# Designing a minibinder against GemA

The surface of the bacterial regulatory protein GemA that this binder covers is formed mainly by helices and a short loop. It offers tyrosines and aliphatic side chains for packing, bordered by acidic residues on one side and basic residues on the other. The binder, a 94-residue miniprotein, meets it with its first two helices.

Target sequence: MQGSQGKDFARKKDLAIIHAAKKRMGLDDESYRDLLEGVTSKGGTKQGKRSAADLTASERQAVIAEMERLGGQTAPRLKGKRIQPADERAPLLSKVYALLYHLDLSIEYALGILKQMFKDKAPARLEWANSSQLHKLVAALEYHKKRSAAKQ

Starting binder: MSEEERIRKRLRRFIRAARRILREVEEGLVDDKKLRKTVIIELSTIEKNLEALIRELRRFGSSPEDRELIREAERALRRVRRALRRLRREARSQ

The predicted pose of the binder on its target:
């Protein structure tokens, strides 16, 4: 039988924390799922979990800890890609997400721009882009924004 | 939200993005070498995504509304391709 009322409250609380952290970090769904999978794939031989609903209490705590480290600490590694300390990249990622939201554009659009610019060196995930790639992406989106601003 | 509605929403976003840029190209506002290069990148991105999303919607949608959205997207795609050919030609003659 499913656990007690206390377990349900802990689960709901943990999920709320994870969802709030995802929002604060500006993670898109695919990056978020990769983070979950990376954290829950201990030892490298088990397929990790890609949905927060499937996490055990221990796994939720591990995910929360990882998200806290990414948000302001030394960047941990995610599935074969290092996340750099956040000084320059975090503001750039935030700016990209804000521009996409303002312009009603998708992560697909942003990744497509990077693919056109960098071809085989383009990142598969937005958060894996280096600072130079993010600067060029921001520049392209700012051009898009300026062209759209005539109607304001 | 269903898978089909997500595809429709994504497709409509790319169509809107296309129309904004196509208007600028048609109004002659893309006359600078650096801007032309950026617009080529954006339109190439839009082209690939329109092609993919049209293909996906054809898999799922057979309603008159879906067919009309596909036709709208195909019209946008033809305009995007025409604009890309023109801009790439202009870029070579610089």
């Amino acid at each position: 039988m499913q656990g007690s009322q206390g377990k349900d409250f802990a689960r709901k609380k943990d999920l709320a924390i994870i969802h709030a952290a995802k929002k604060r970090m500006g993670l898109d769904d695919e990056s978020y799922r990769d983070l979950l999978e990376g954290v829950t794939s201990k030892g490298g031989t088990k397929q990790g979990k890609r949905s927060a609903a499937d996490l055990t209490a221990s796994e939720r705590q591990a995910v929360i800890a990882e998200m806290e480290r990414l948000g302001g600490q030394t960047a941990p590694r995610l599935k074969g890609k290092r996340i750099q300390p956040a000084d320059e990249r975090a503001p750039l990622l935030s700016k990209v997400y804000a521009l996409l939201y303002h312009l009603d554009l998708s992560i697909e659009y942003a990744l497509g721009i990077l693919k056109q610019m960098f071809k085989d060196k383009a990142p598969a995930r937005l958060e894996w882009a280096n600072s130079s790639q993010l600067h060029k992406l921001v520049a392209a989106l700012e051009y898009h924004k300026k062209r759209s601003a005539a109607k304001q | 939200m269903s898978e089909e509605e997500r595809i429709r929403k994504r497709l409509r976003r790319f169509i809107r993005a296309a129309r904004r840029i196509l208007r600028e190209v048609e109004e002659g506002l893309v006359d600078d070498k650096k801007l032309r290069k950026t617009v080529i990148i954006e339109l190439s991105t839009i082209e690939k995504n329109l092609e993919a999303l049209i293909r996906e919607l054809r898999r799922f949608g057979s309603s008159p509304e879906d067919r009309e959205l596909i036709r709208e997207a195909e019209r946008a795609l033809r305009r995007v391709r025409r604009a890309l050919r023109r801009l790439r030609r202009e870029a070579r003659s610089q």

All structures here are models, and every effect on binding is a prediction drawn from them rather than a measurement. Each variant is made from, and compared with, the best design so far, called the template. Mutated residues belong to the binder, and the partners they contact belong to GemA.

## 1. Leu35→Lys + Glu42→Ser

In helix 2, Leu35 packs against Tyr143, while Glu42 hydrogen-bonds to Tyr109 and His144 and forms a salt bridge with Arg147. Predicted binding is essentially unchanged, and the starting design remains the template. The variant cannot be placed reliably on the target, however, so the tie is weak evidence that either residue is dispensable.

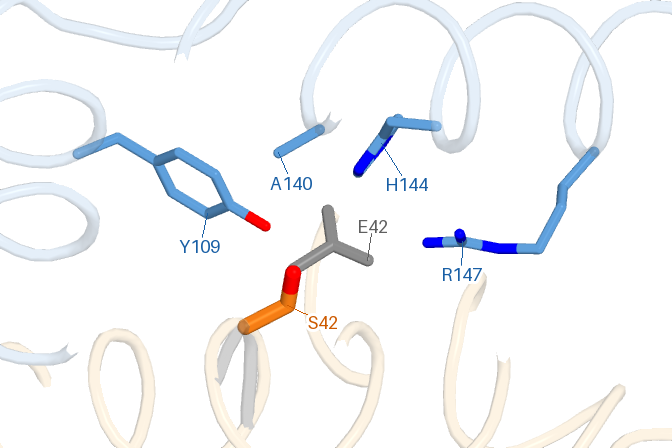
Glu42→Ser is overlaid on the template's pose near Tyr109, His144 and Arg147, with the old side chain gray, the new one orange and target residues blue. In every panel, a dashed line is a polar contact in that particular model; the text counts only contacts that most of the models share.

## 2. Thr38→Ile

Thr38, in helix 2, rests against Ala140. The mutation is expected to enhance affinity greatly, and the variant becomes the template. Ile38 packs against Tyr143, and Arg10 gains packing on Glu108, although Glu42 loses its hydrogen bond to Tyr109. Isoleucine keeps threonine's β-branching but replaces the hydroxyl with hydrocarbon, which probably suits this nonpolar patch better.

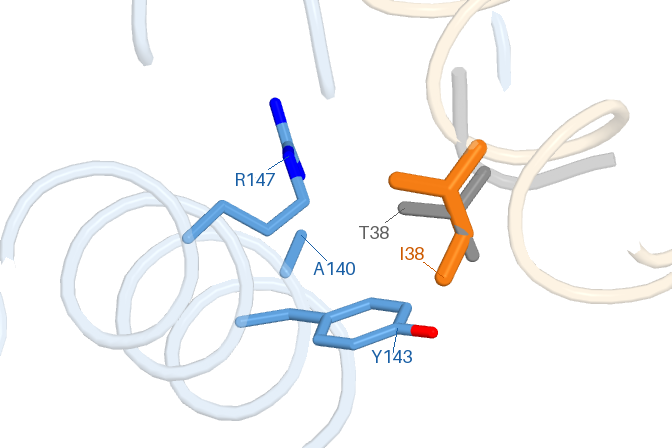
Thr38→Ile is shown with Ala140, Tyr143 and Arg147.

## 3. Glu27→Val

Glu27 of helix 1 forms a salt bridge with Lys151. With valine here, predicted binding falls sharply. Val27 finds no stable partner, and helix 2 shifts its contacts: Thr45 leaves Tyr109 and Ile113, and Leu35 leaves Arg147. The lost charge pair may have helped to seat the binder along GemA's basic edge.

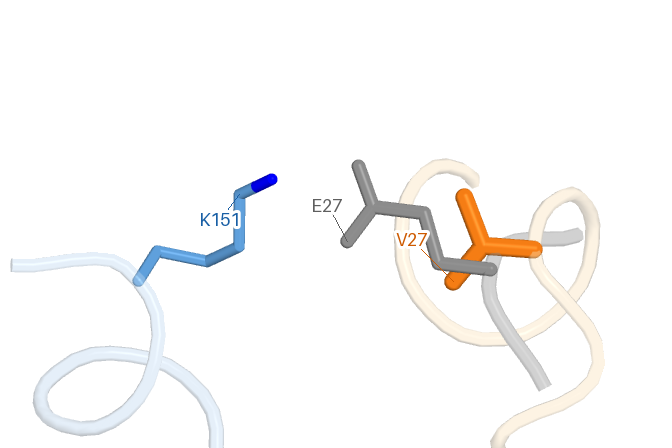
Glu27→Val is shown with Lys151.

## 4. Arg10→Lys + Glu24→Trp

Each of these helix 1 residues packs against an oppositely charged partner and forms a salt bridge with it, Arg10 with Glu108 and Glu24 with Arg147. The pair is predicted to diminish binding severely, and no dependable binding geometry emerges. Lysine keeps the charge, whereas tryptophan removes one and adds bulk, making it the likelier cause, though the two are not separated.

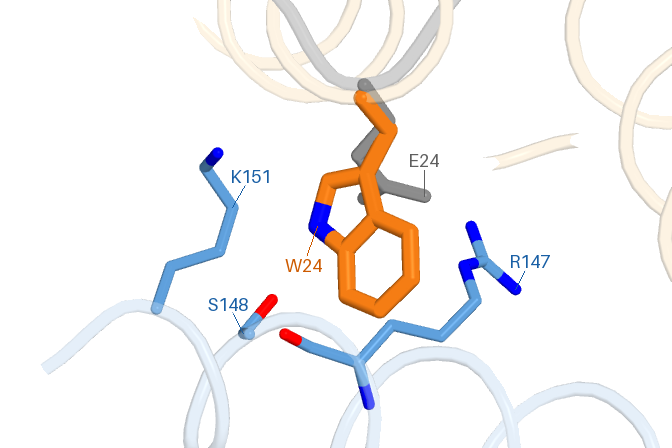
Glu24→Trp is overlaid on the template's pose beside Arg147, Ser148 and Lys151.

## 5. Arg13→Gln + Arg16→Asp

Both helix 1 arginines form salt bridges with Asp104, and Arg13 also packs against Asp104 and Leu105. A large drop in affinity is expected. Gln13 only grazes Asp104 and Ser106, and Asp16 makes no lasting contact. Removing both positive charges while placing a carboxylate near an acidic loop plausibly explains the loss.

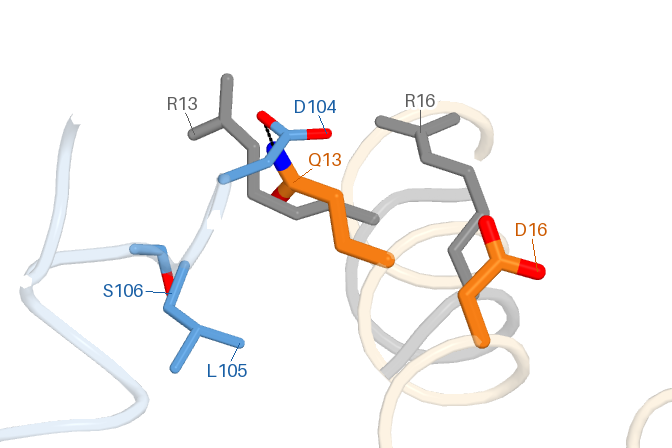
Arg13→Gln + Arg16→Asp is shown with Asp104, Leu105 and Ser106.

## 6. Glu24→Tyr

Here the only residue changed is Glu24, the salt-bridge partner of Arg147. Predicted binding is greatly reduced, and the binder's placement becomes uncertain. This single mutation shows that position 24 is sensitive in its own right. Tyrosine cannot supply the negative charge, and its ring may also fit poorly.

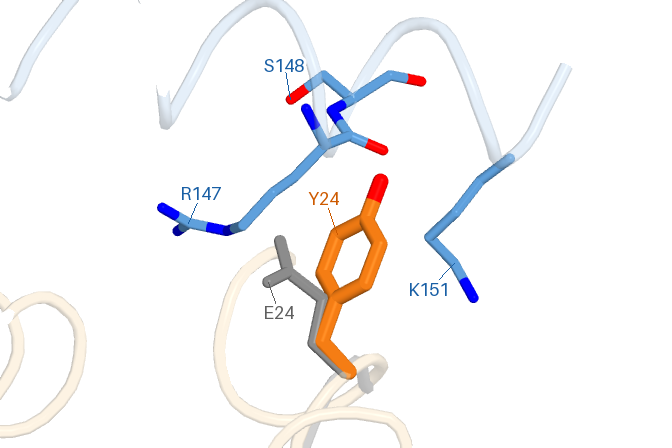
Glu24→Tyr is overlaid on the template's pose beside Arg147, Ser148 and Lys151.

## 7. Arg13→Leu + Thr45→Ala

Arg13 packs on Asp104 and Leu105 and pairs with the aspartate's charge. Thr45, in helix 2, contacts Tyr109, Gly112 and Ile113 and hydrogen-bonds to the Gly112 backbone. Together the mutations are predicted to boost binding, and both enter the template.

Leu13 still packs on Asp104, Ala45 lies against Gly112 and Ile113, and Glu42 gains packing on Ile113. Small, helix-favoring alanine may nestle well against a glycine, but the credit cannot be divided. The salt bridge from position 13 appears dispensable while Arg16 remains.

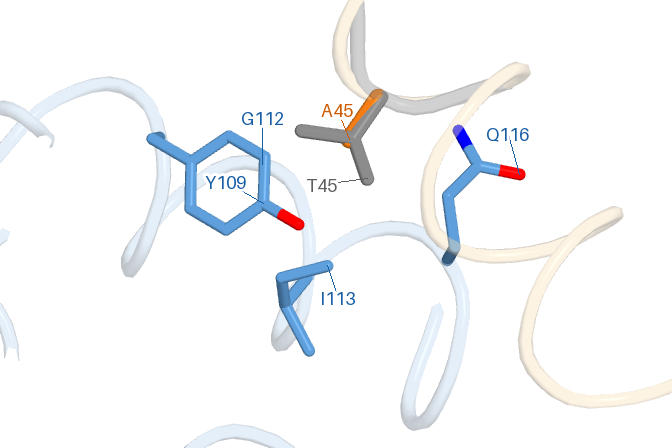
Thr45→Ala is shown with Tyr109, Gly112, Ile113 and Gln116, the old binder overlaid on the new pose.

## 8. Ser44→Gly

Ser44 of helix 2 leans on Gln116. Removing its side chain leaves predicted binding about the same, so serine is kept. Gly44 hardly reaches Gln116, which suggests that this contact contributes little.

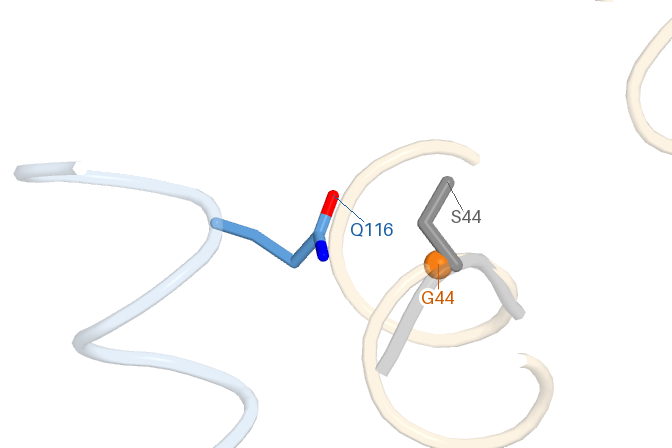
Ser44→Gly is shown with Gln116.

## 9. Phe14→Tyr + Ala17→Leu

In helix 1, Phe14 packs against Glu108 and Tyr109, and Ala17 just brushes Leu105. These mutations are expected to reduce affinity substantially. Leu17 reaches Leu105, Tyr109 and His144, but Tyr14 retains only Tyr109, and Arg10, Leu35 and Glu42 each lose packing. Extra bulk around Tyr109 may displace the helices, so new local contacts need not mean a better overall fit.

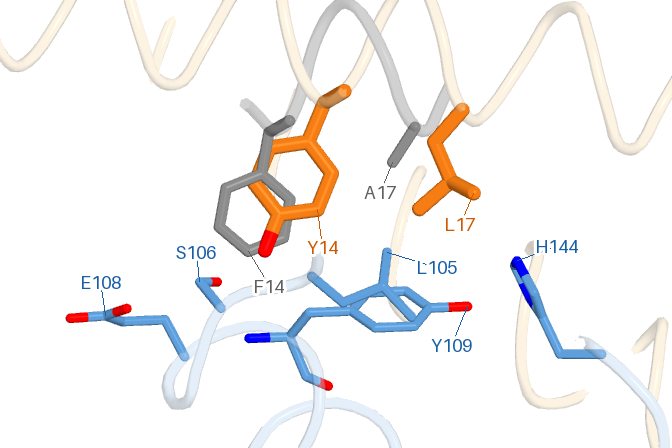
Phe14→Tyr + Ala17→Leu is shown with Leu105, Glu108, Tyr109 and His144.

## 10. Leu29→His + Ser44→Pro

Leu29, in the loop between helices 1 and 2, packs against Lys151, and Ser44 contacts Gln116. Binding is predicted to weaken drastically, and the model settles on no clear arrangement. Since glycine is tolerated at position 44, losing serine is an unlikely explanation. Proline may instead distort helix 2, and His29 could also contribute.

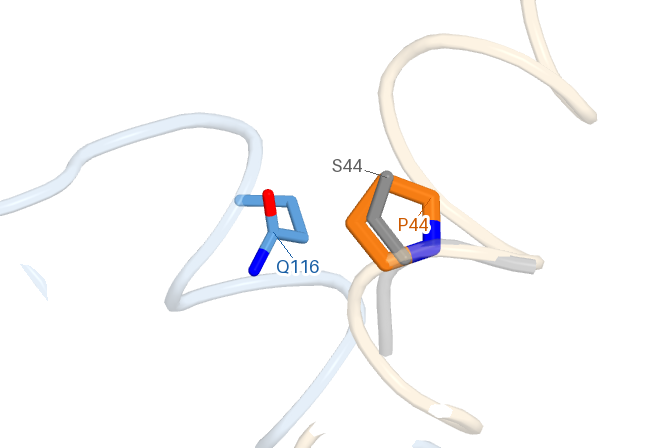
Ser44→Pro is overlaid on the template's pose beside Gln116.

## 11. Glu24→Pro + Leu35→Ala

Glu24 forms its salt bridge with Arg147, while Leu35 packs against that arginine and Tyr143. Predicted binding is reduced. Pro24 still touches Arg147 but carries no charge, and Ala35 reaches only Tyr143. Arg20 and Ile21 gain packing on His144, apparently too little to compensate. The contacts do not explain why this loss is milder than with tyrosine at position 24.

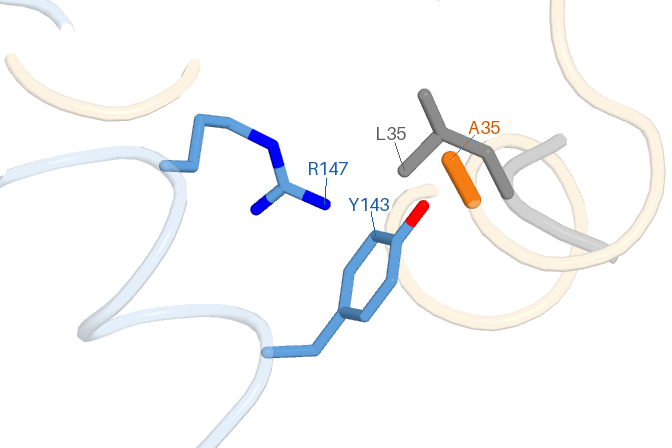
Leu35→Ala is shown with Tyr143 and Arg147.

## 12. Glu24→Tyr + Asn49→Asp

Glu24 pairs with Arg147, and Asn49 lies within marginal reach of Glu108 and Gly112 from helix 2. The combination is predicted to diminish binding strongly and yields no trustworthy model of the complex. Tyr24 does much the same alone in variant 6, so little can be learned about Asp49 except that it offers no rescue.

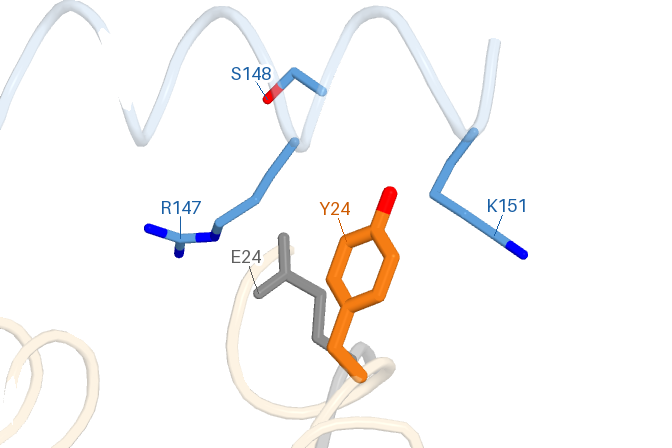
Glu24→Tyr is overlaid on the template's pose near Arg147, Ser148 and Lys151.

## 13. Arg10→Tyr + Ile38→Leu

Arg10 packs against Glu108 and forms a salt bridge with it, and Ile38 packs against Tyr143. Expected affinity is much lower. Tyr10 contacts Ser106 and hydrogen-bonds to Glu108, and Leu38 still meets Tyr143, but Phe14, Leu35 and Ile41 each lose a partner. A neutral hydrogen bond may be a poor substitute for the charge pair, or leucine's different branching may unsettle helix 2.

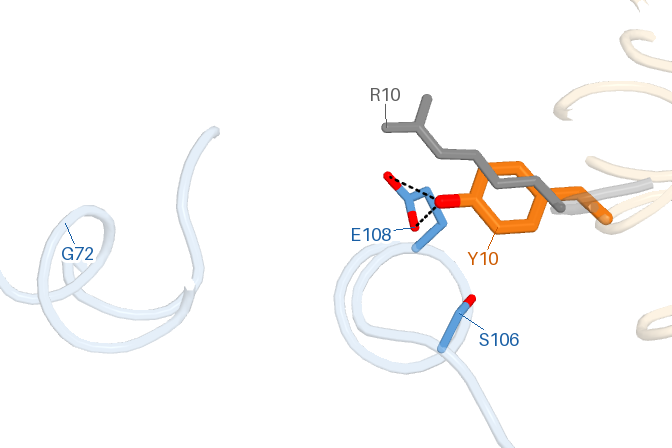
Arg10→Tyr is shown with Gly72, Ser106 and Glu108.

## 14. Arg20→His + Asn49→His

From helix 1, Arg20 hydrogen-bonds to the backbone of Leu103, while Asn49 sits loosely by Glu108 and Gly112. The two histidines are expected to reduce affinity. His20 turns to Arg147 and Ser148, bonding to the Ser148 backbone, and His49 packs on Glu108. Arg10, Leu35 and Ile41 lose packing. Histidine may be too short to maintain the Leu103 link, although His49 could share responsibility.

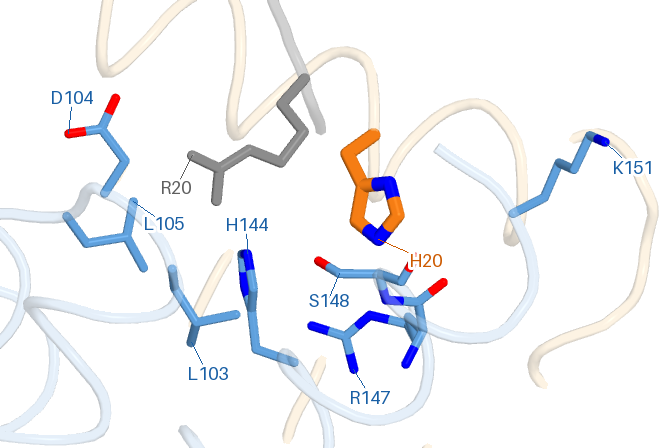
Arg20→His is shown with Leu103, His144, Arg147 and Ser148.

## 15. Ile21→Arg + Glu42→Gly

Ile21 of helix 1 lightly touches Tyr109, His144 and Arg147. Glu42 packs on Ile113 and forms a salt bridge with Arg147. Predicted binding drops steeply, leaving the binder without a well-defined position. The pair removes a negative charge near Arg147 and adds a positive one, and glycine may loosen helix 2. Because variant 1 loses Glu42 without a clear penalty, albeit in an uncertain model, that loss alone cannot be blamed.

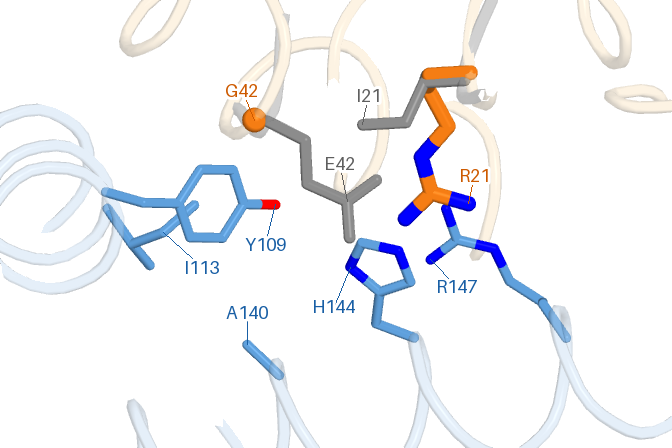
Ile21→Arg + Glu42→Gly is overlaid on the template's pose near Tyr109, Ile113, His144 and Arg147.

## 16. Ile21→Met + Leu35→Gln

Ile21 skims Tyr109, His144 and Arg147, and Leu35 packs against Tyr143 and Arg147. Predicted binding is improved, and both mutations join the template.

Met21 makes the same light contacts as isoleucine. Gln35 preserves leucine's packing and adds hydrogen bonds to Arg147 and the Tyr143 backbone, making it the likelier contributor, though it is not tested alone. Glu24 also gains a hydrogen bond to Ser148 and Ala17 packs on Tyr109. Less favorably, Ala45 leaves Ile113 and the binder's Arg23 approaches the like-charged Lys151.

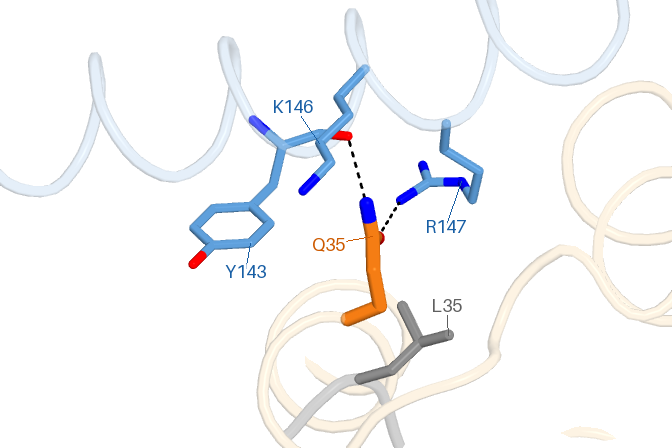
Leu35→Gln is shown with Tyr143, Lys146 and Arg147.

## The resulting design

The best design overall is variant 16, carrying Arg13→Leu + Ile21→Met + Leu35→Gln + Thr38→Ile + Thr45→Ala. Its interface is modelled with confidence, and it is predicted to bind far better than the starting design.

Final binder: MSEEERIRKRLRLFIRAARRMLREVEEGLVDDKKQRKIVIIELSAIEKNLEALIRELRRFGSSPEDRELIREAERALRRVRRALRRLRREARSQ

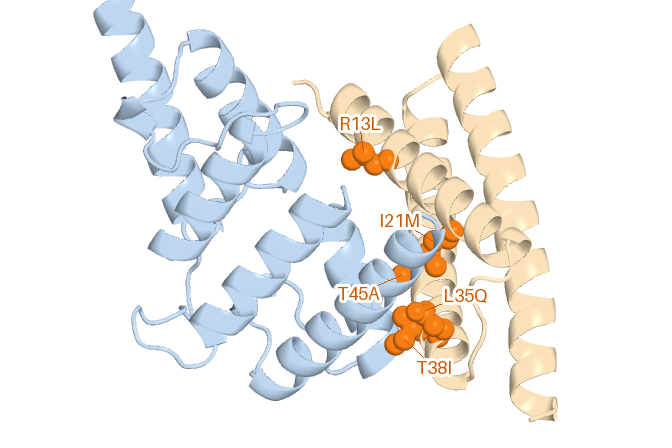
The final complex shows GemA in pale blue and the binder in pale orange, with side chains that differ from the start as orange spheres.

## What GemA wants from a binder

The predictions favor a largely nonpolar center. Ile38, the only mutation to improve predicted binding on its own, covers Ala140 and Tyr143. Phe14, Ala17 and Ile46 gather around Tyr109, Ile41 meets Ile113 and Met117, and a small Ala45 faces Gly112.

Around this center, the models favor complementary charges. At the acidic edge, the binder's Arg10 and Arg16 pair with Glu108 and Asp104, and Arg20 reaches the Leu103 backbone. At the basic edge, Glu24 and Glu42 pair with Arg147, while Gln35 combines packing with hydrogen bonding. Glu27 is also worth keeping, although its salt bridge to Lys151 is not evident in the final model.

The clearest things to avoid are an aromatic residue at position 24 and valine at position 27. Evidence from paired mutations, which is less certain, also argues against proline in the contacting helices, added bulk at positions 14 and 17, and new charges that face like charges on GemA.